Mutating a minibinder against a DUF222 protein

The target was the DUF222 domain-containing protein of Mycolicibacterium mucogenicum.

Target sequence: MGLTDPAAVEEAYAAYEAAQARLATLDYSGLPIAALLGLLSRRETLRCTAEAVDHQILTAAQTQATAKEIGAKDWPEVLHVRHRISREEARRRVRDTDNLGPRSAITGEPLGPVWELVAAAVAEGAINAEHIAVITWFFGKLPLWAADPI

Starting binder: GFDFDDLPFDFKKLFPNFDEDAYREFWSELGEIFYDFEKAEKESEDGNDPKIRELINQLQKILIKFLIKNI

A model of the two together, with the target as the first chain:
Amino acid sequence: MGLTDPAAVEEAYAAYEAAQARLATLDYSGLPIAALLGLLSRRETLRCTAEAVDHQILTAAQTQATAKEIGAKDWPEVLHVRHRISREEARRRVRDTDNLGPRSAITGEPLGPVWELVAAAVAEGAINAEHIAVITWFFGKLPLWAADPI
Amino acid sequence: GFDFDDLPFDFKKLFPNFDEDAYREFWSELGEIFYDFEKAEKESEDGNDPKIRELINQLQKILIKFLIKNI
Repeated sequence: MGLTDPAAVEEAYAAYEAAQARLATLDYSGLPIAALLGLLSRRETLRCTAEAVDHQILTAAQTQATAKEIGAKDWPEVLHVRHRISREEARRRVRDTDNLGPRSAITGEPLGPVWELVAAAVAEGAINAEHIAVITWFFGKLPLWAADPI
Repeated sequence: GFDFDDLPFDFKKLFPNFDEDAYREFWSELGEIFYDFEKAEKESEDGNDPKIRELINQLQKILIKFLIKNI
């Protein structure tokens, strides 16, 4: 449990939202095709890194409360209702958070994500949710004891 | 065991930069890891064995390598 600074969090998100709003007002029509494709690649990288932040936030929420304490049967239901996404997408987000989010032992000791290298690749923006789904499929093929989180 | 015909997706359609030689090498490496997992399962008391953790890290490495090369 680190030192939380709510003002720093608010300041960072306000700055991020302002930057995104600025990007939305730009006129991209005059850029050459190579530059446009480069920007699309940069936005894909950012989309991937945004998933890593989502994993941190959802993990923190799950550590503070059960879904039942906030009025839902499970965490996919929490996301389904609050974000108005399909149950399938909500289950995907929770599953990815379980595997890629930070963890703590029962004793409180930090453990890191179940898939530390995959989590690092997501945080670097190298892989996206479709790639995580492929990885999840391969891990699902391992022997039964290896399917449990370590 | 492991059956590549049960894949829930078409790798060639999912990955437009699909490299068939890299794919065969990937499956060969994957097969070695799955074999090592089966061997370690017979020799291990549980999933906390350092060898099991190393194999899980190796699987992560080859999957990430394959995905990055083909995206």

All structures and binding effects described here were computed, and none was measured.

In round 1, K51R+I71V was predicted to bind about as strongly as the starting binder, which remained the running best. Binder position 51 made no lasting contact as lysine or arginine. The binder's terminal Ile71 had rested against target His131, and the shorter valine lost that contact, apparently at little cost.

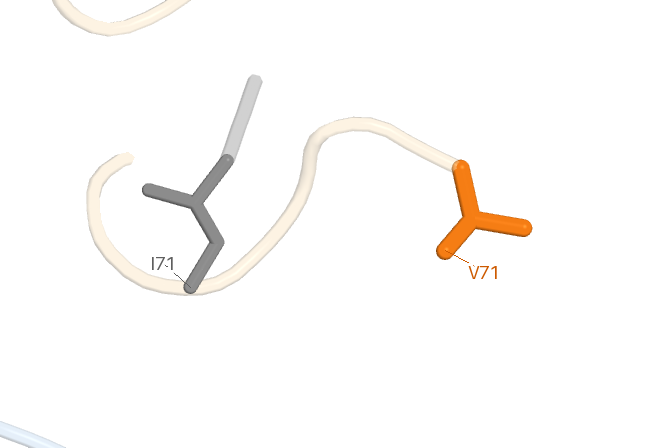
I71V, with the old binder overlaid on the new pose and no target residue near enough to draw; close-ups show old side chains gray, new ones orange and target residues blue. The close-ups each come from a single predicted structure, whose polar contacts are dashed; the text goes by what most predictions agree on, which may be fewer bonds.

In round 2, introducing N48M+I64F sharply lowered the predicted affinity, and the pair was dropped. Binder Asn48 had only grazed target Ile150, whereas Ile64 had nestled against target Leu117, Val118 and Ala121. The variant could not be placed reliably on the target. A rigid ring may have been too bulky at position 64, though the methionine could also have contributed.

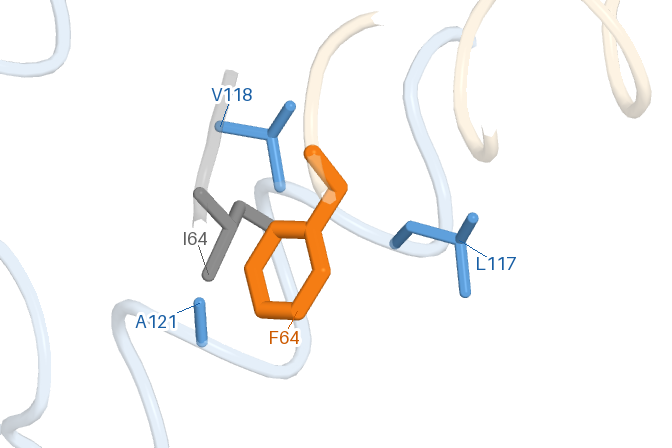
I64F beside target Leu117, Val118 and Ala121.

Round 3 tried L59F+K61E, and modelled binding held roughly steady, so neither was kept. Binder Phe59 retained the leucine's contacts with target Phe139 and Leu142 and added Phe138. Position 61 lay against target Leu117 with either charge, suggesting that charge mattered little there.

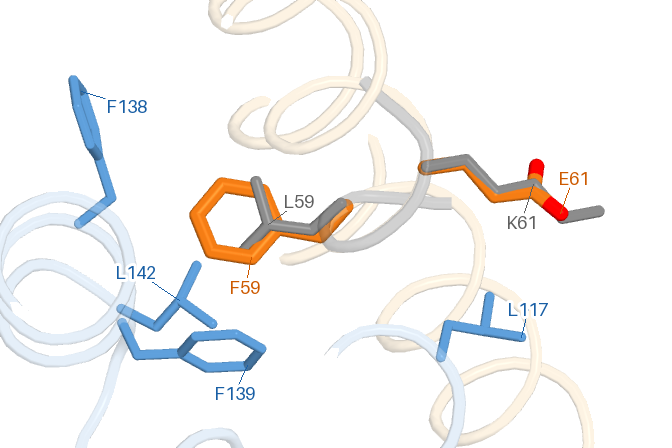
L59F+K61E with target Leu117, Phe138, Phe139 and Leu142.

In round 4, the P8E+W27F variant was judged a better binder by the model and became the running best. Binder Pro8 had touched target Trp137, and Trp27 target Phe138, but neither replacement held a contact. Instead, binder Phe2 shifted from Phe138 toward target Leu142 and Pro143, and Asp10 replaced Phe9 against Trp137. The binder's N-terminal segment may have settled more favorably, but the contacts did not clearly explain the gain.

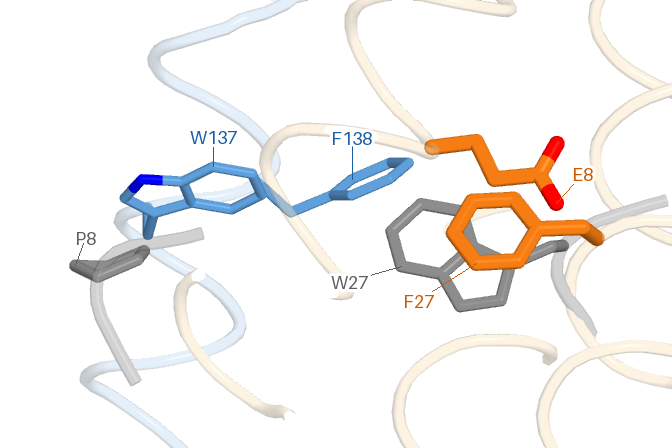
P8E+W27F with target Trp137 and Phe138.

In round 5, I64L+L67V was predicted to bind more strongly, and both mutations were carried forward. Binder Leu64 kept target Leu117 and Val118 while trading Ala121 for Ile127. Val67 touched the same target residues as the leucine before it: His131, Val134 and Ile135. The reshaped aliphatic pair probably fitted this largely nonpolar surface better, although neither mutation was tested alone.

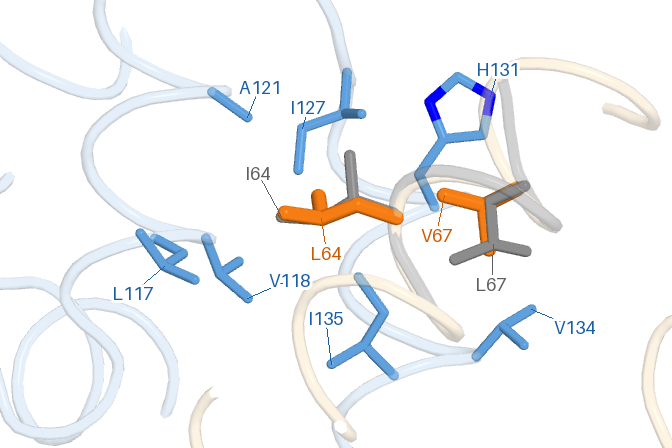
I64L+L67V among target Leu117, Val118, Ala121, Ile127, His131, Val134 and Ile135.

In round 6, introducing I56L+Q60N greatly reduced the computed affinity, and the variant was discarded. Binder Ile56 had contacted target Phe139 and Ala146. Gln60 had lain against target Trp115, Leu117, Val118 and Phe139, hydrogen-bonding to the backbone of Leu117 and Val118. No dependable pose emerged for the variant. Asparagine has the same amide on a chain one carbon shorter, so it may have failed to reach that backbone.

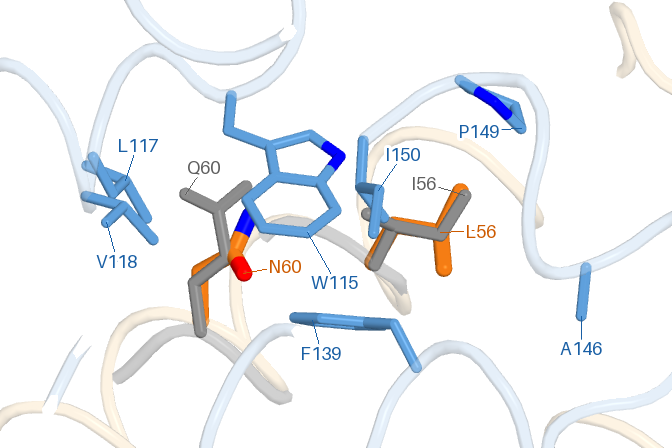
I56L+Q60N near target Trp115, Leu117, Val118, Phe139 and Ala146.

Round 7 tried E41D+I56M; predicted binding barely moved, and the running best stood. Shortening binder Glu41 removed only glancing contacts with target Pro143 and Trp145. Met56 kept target Phe139 and exchanged Ala146 for Trp145. This tolerance at position 56 pointed toward Q60N as the likelier problem in round 6.

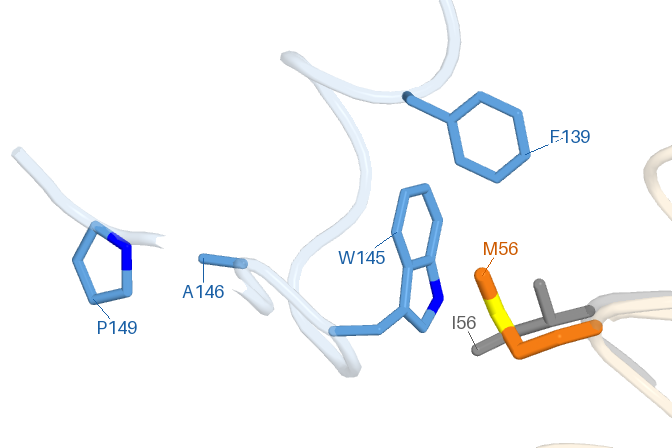
I56M with target Phe139, Trp145, Ala146 and Pro149.

In round 8, the D10F+G47M variant was judged worse in predicted binding and was set aside. Binder Asp10 had leaned on target Trp137, but the phenylalanine found no stable partner, and binder Phe11 and Leu14 also lost Trp137. Loop position 47 stayed clear of the target. The cost may have come from loosened packing around Trp137 or from losing a flexible loop glycine.

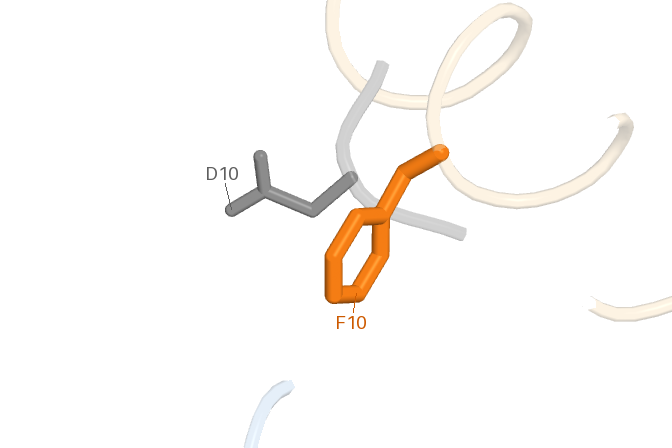
D10F, with the old binder overlaid on the new pose and no target residue within drawing range.

In round 9, G47Y+V67Y was predicted to bind less strongly and was not retained. Binder Tyr47 made a new contact with target Ile150, and Tyr67 kept the valine's partners, target His131, Val134 and Ile135. However, binder Phe11 lost target Val134 and Trp137, and Leu14 lost Trp137. The larger ring at 67 may have displaced them, but round 8 had also replaced Gly47 and shown similar losses.

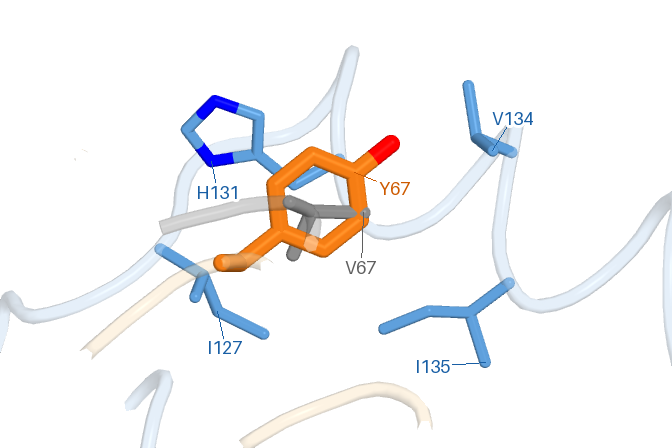
V67Y against target Ile127, His131, Val134 and Ile135.

In round 10, introducing K51R+I56N raised the predicted affinity, giving a new running best. Binder Ile56 had offered only nonpolar contact with target Phe139 and Ala146. Asn56 instead hydrogen-bonded to the backbone of target Ala146 and Ala147 and touched Pro149. Binder Ile52 also reached Pro149, and Arg53 bonded to its backbone. Since Arg51 again made no lasting contact, the likelier cause was the asparagine, whose amide could satisfy exposed backbone groups.

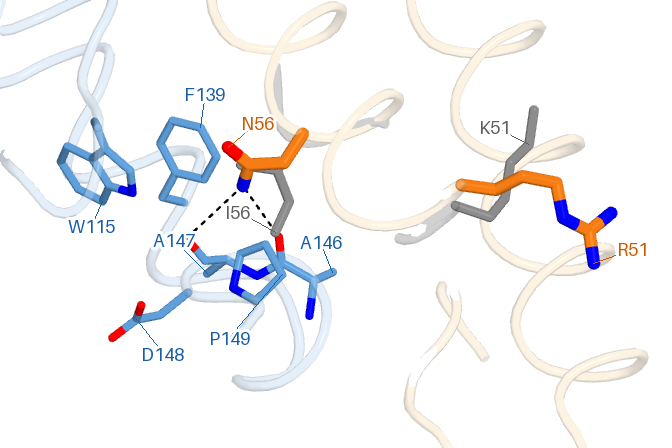
K51R+I56N with target Phe139, Ala146, Ala147, Asp148 and Pro149.

Round 11 tried R53Y+L64V, and modelled binding dropped, so both were rejected. Binder Tyr53 touched target Ile150 but gave up the arginine's hydrogen bond and packing with target Pro149. Val64 retained target Val118 and Ala121 but no longer reached Leu117 or Ile127. Either the lost bond or the underfilled patch could have explained the decline.

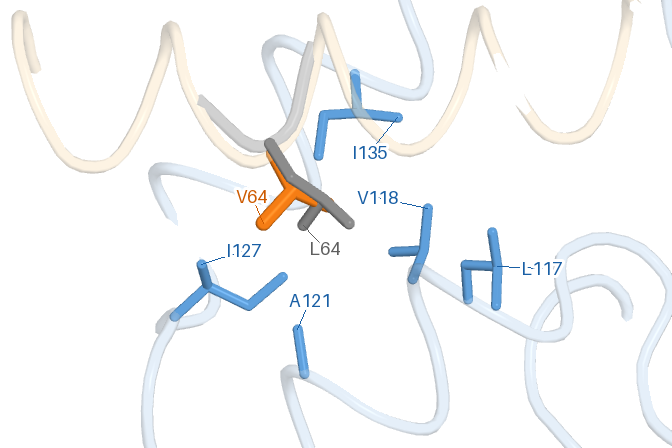
L64V with target Leu117, Val118, Ala121, Ile127 and Ile135.

In round 12, the N56F+Q60L variant was judged far worse in computed binding and was abandoned. Binder Phe56 lay against target Phe139 and Pro149, while Leu60 kept only Phe139. Neither side chain could hydrogen-bond, so the links to the backbone of target Leu117, Val118, Ala146 and Ala147 vanished, as did binder Arg53's bond to Pro149. Nonpolar packing apparently could not replace these polar anchors.

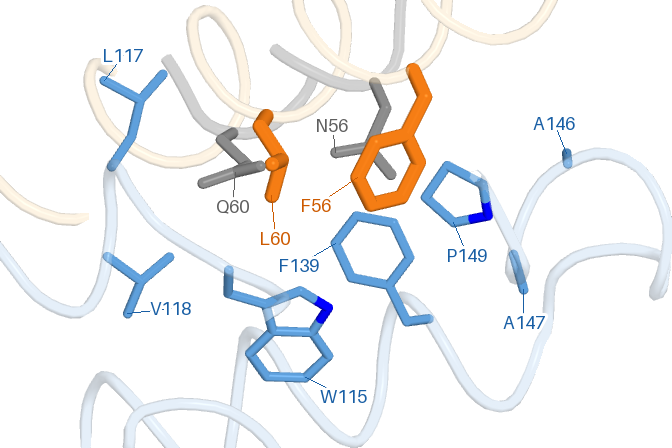
N56F+Q60L with target Trp115, Leu117, Val118, Phe139, Ala146, Ala147 and Pro149.

In round 13, L30I+E38S was predicted to bind about as strongly as the running best, which was retained. Binder Ile30 met target Phe138 as its isomer leucine had, and position 38 had no persistent partner before or after.

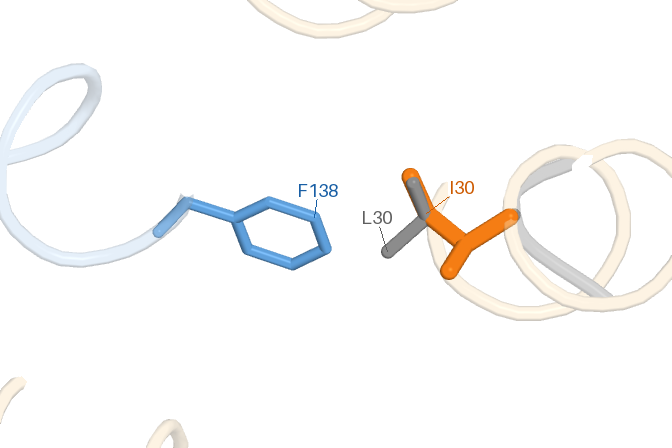
L30I beside target Phe138.

In round 14, introducing F15Y+Y35R left the expected affinity about level, and neither was adopted. Binder Tyr15 kept the phenylalanine's contact with target Val134 but lost Trp137, while position 35 stayed off the interface. Binder Phe11 and Phe27 replaced Phe34 and Leu59 against target Phe138, so gains and losses may have balanced.

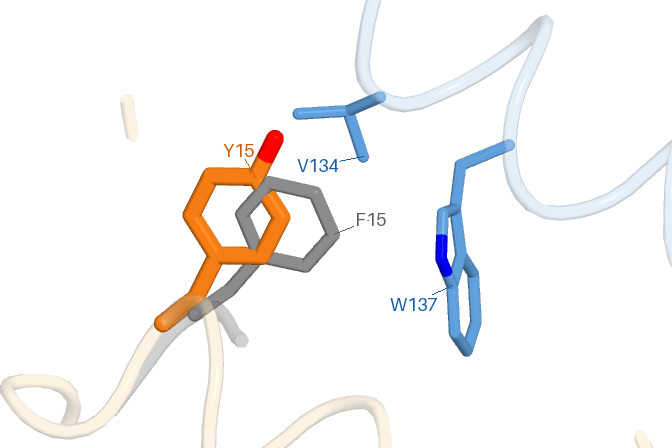
F15Y with target Val134 and Trp137.

Round 15 tried F26Y+L30M; predicted binding fell, and the running best stayed. Binder Tyr26 lost the phenylalanine's faint contact with target Phe138, whereas Met30 still touched that ring. Binder Phe11, Phe15 and Phe34 lost target Val134, Trp137 and Phe138, respectively. The added hydroxyl or the more flexible methionine may have unsettled this hydrophobic cluster.

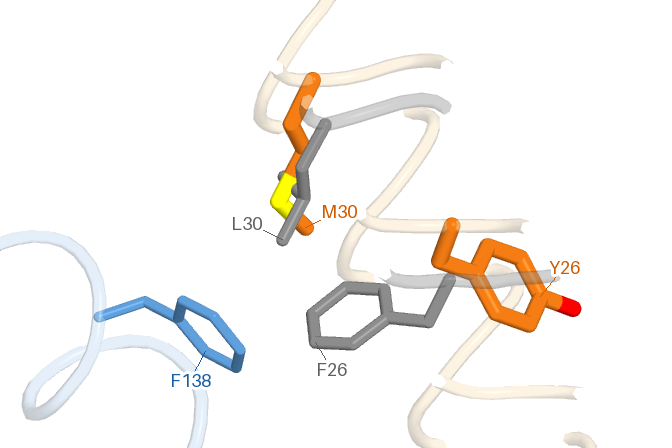
F26Y+L30M around target Phe138.

In round 16, the L30F+Q60N variant was judged much worse in modelled binding and was discarded. With no reliable pose, its contacts could not be compared with those of binder Leu30 on target Phe138, or Gln60 on the backbone of target Leu117 and Val118. Phe30 may have crowded the interface, but Q60N had now accompanied two collapses, again suggesting that glutamine's length mattered.

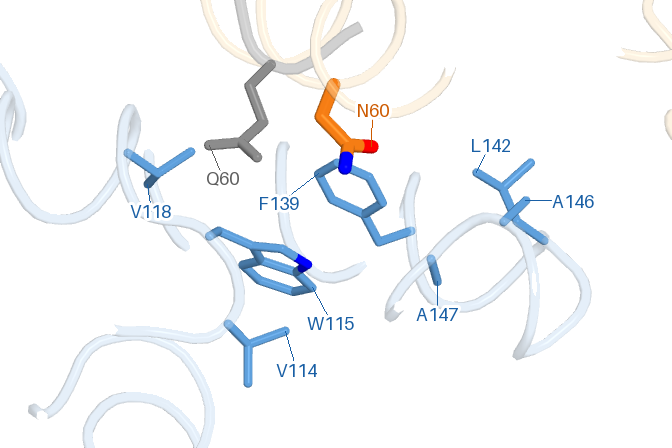
Q60N, with the variant overlaid on the earlier design's pose, near target Val114, Trp115, Val118 and Phe139.

In round 17, L7I+L63M was predicted to bind about equally well and was not carried forward. Binder Ile7 kept target Lys141 but lost Trp137 and Phe138, and Met63 kept target Ile135 and Phe138 but lost Phe139. New salt bridges from binder Asp6 and Asp10 to Lys141 may have offset the thinner packing.

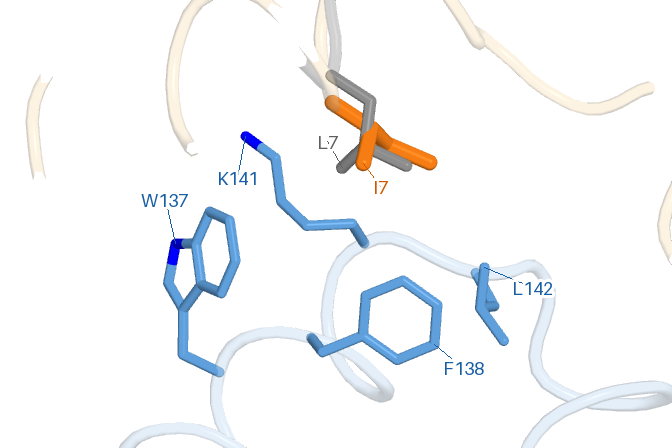
L7I with target Trp137, Phe138, Lys141 and Leu142.

The best design overall came from round 10 and carried P8E+W27F+K51R+I56N+I64L+L67V. It was predicted to bind far better than the starting binder, with a confidently modelled interface.

Final binder: GFDFDDLEFDFKKLFPNFDEDAYREFFSELGEIFYDFEKAEKESEDGNDPRIRELNNQLQKILLKFVIKNI

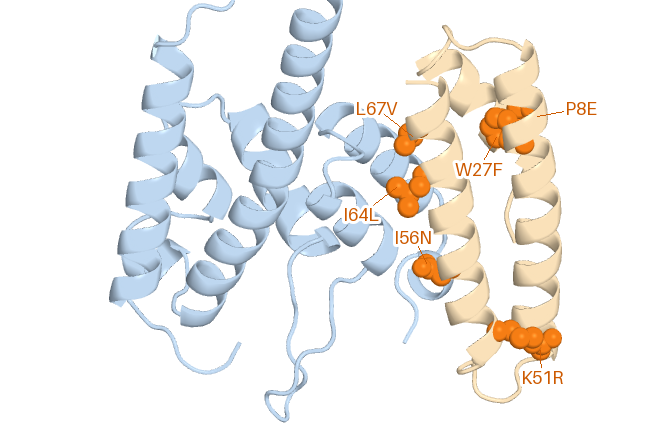
The final complex, with the target pale blue, the binder pale orange and the side chains changed from the start as orange spheres.

The predictions favored a broad hydrophobic face secured by hydrogen bonds to the target's backbone. On the binder's third helix, Gln60 bonded to target Leu117 and Val118, and every variant that replaced it fared far worse. Asn56 and Arg53 supplied a second polar anchor at target Ala146, Ala147 and Pro149. Further along that helix, moderate aliphatic side chains were preferred: leucine at 64 against target Leu117, Val118, Ala121 and Ile127, and valine at 67 against target His131, Val134 and Ile135.

Binder Leu7, Phe11, Leu14, Phe15, Leu30, Phe34, Leu59 and Leu63 covered the target's aromatic stretch of Trp137, Phe138 and Phe139, while binder Phe37 and Ile52 met target Trp145. These positions suited nonpolar side chains and accepted some substitutions. Because mutations always came in pairs, individual effects remained inferences. Within that limit, the predictions argued against shortening Gln60, replacing the polar anchors with hydrophobic residues, placing rings at 64 or 67, shrinking Leu64, or putting bulky residues in place of Gly47.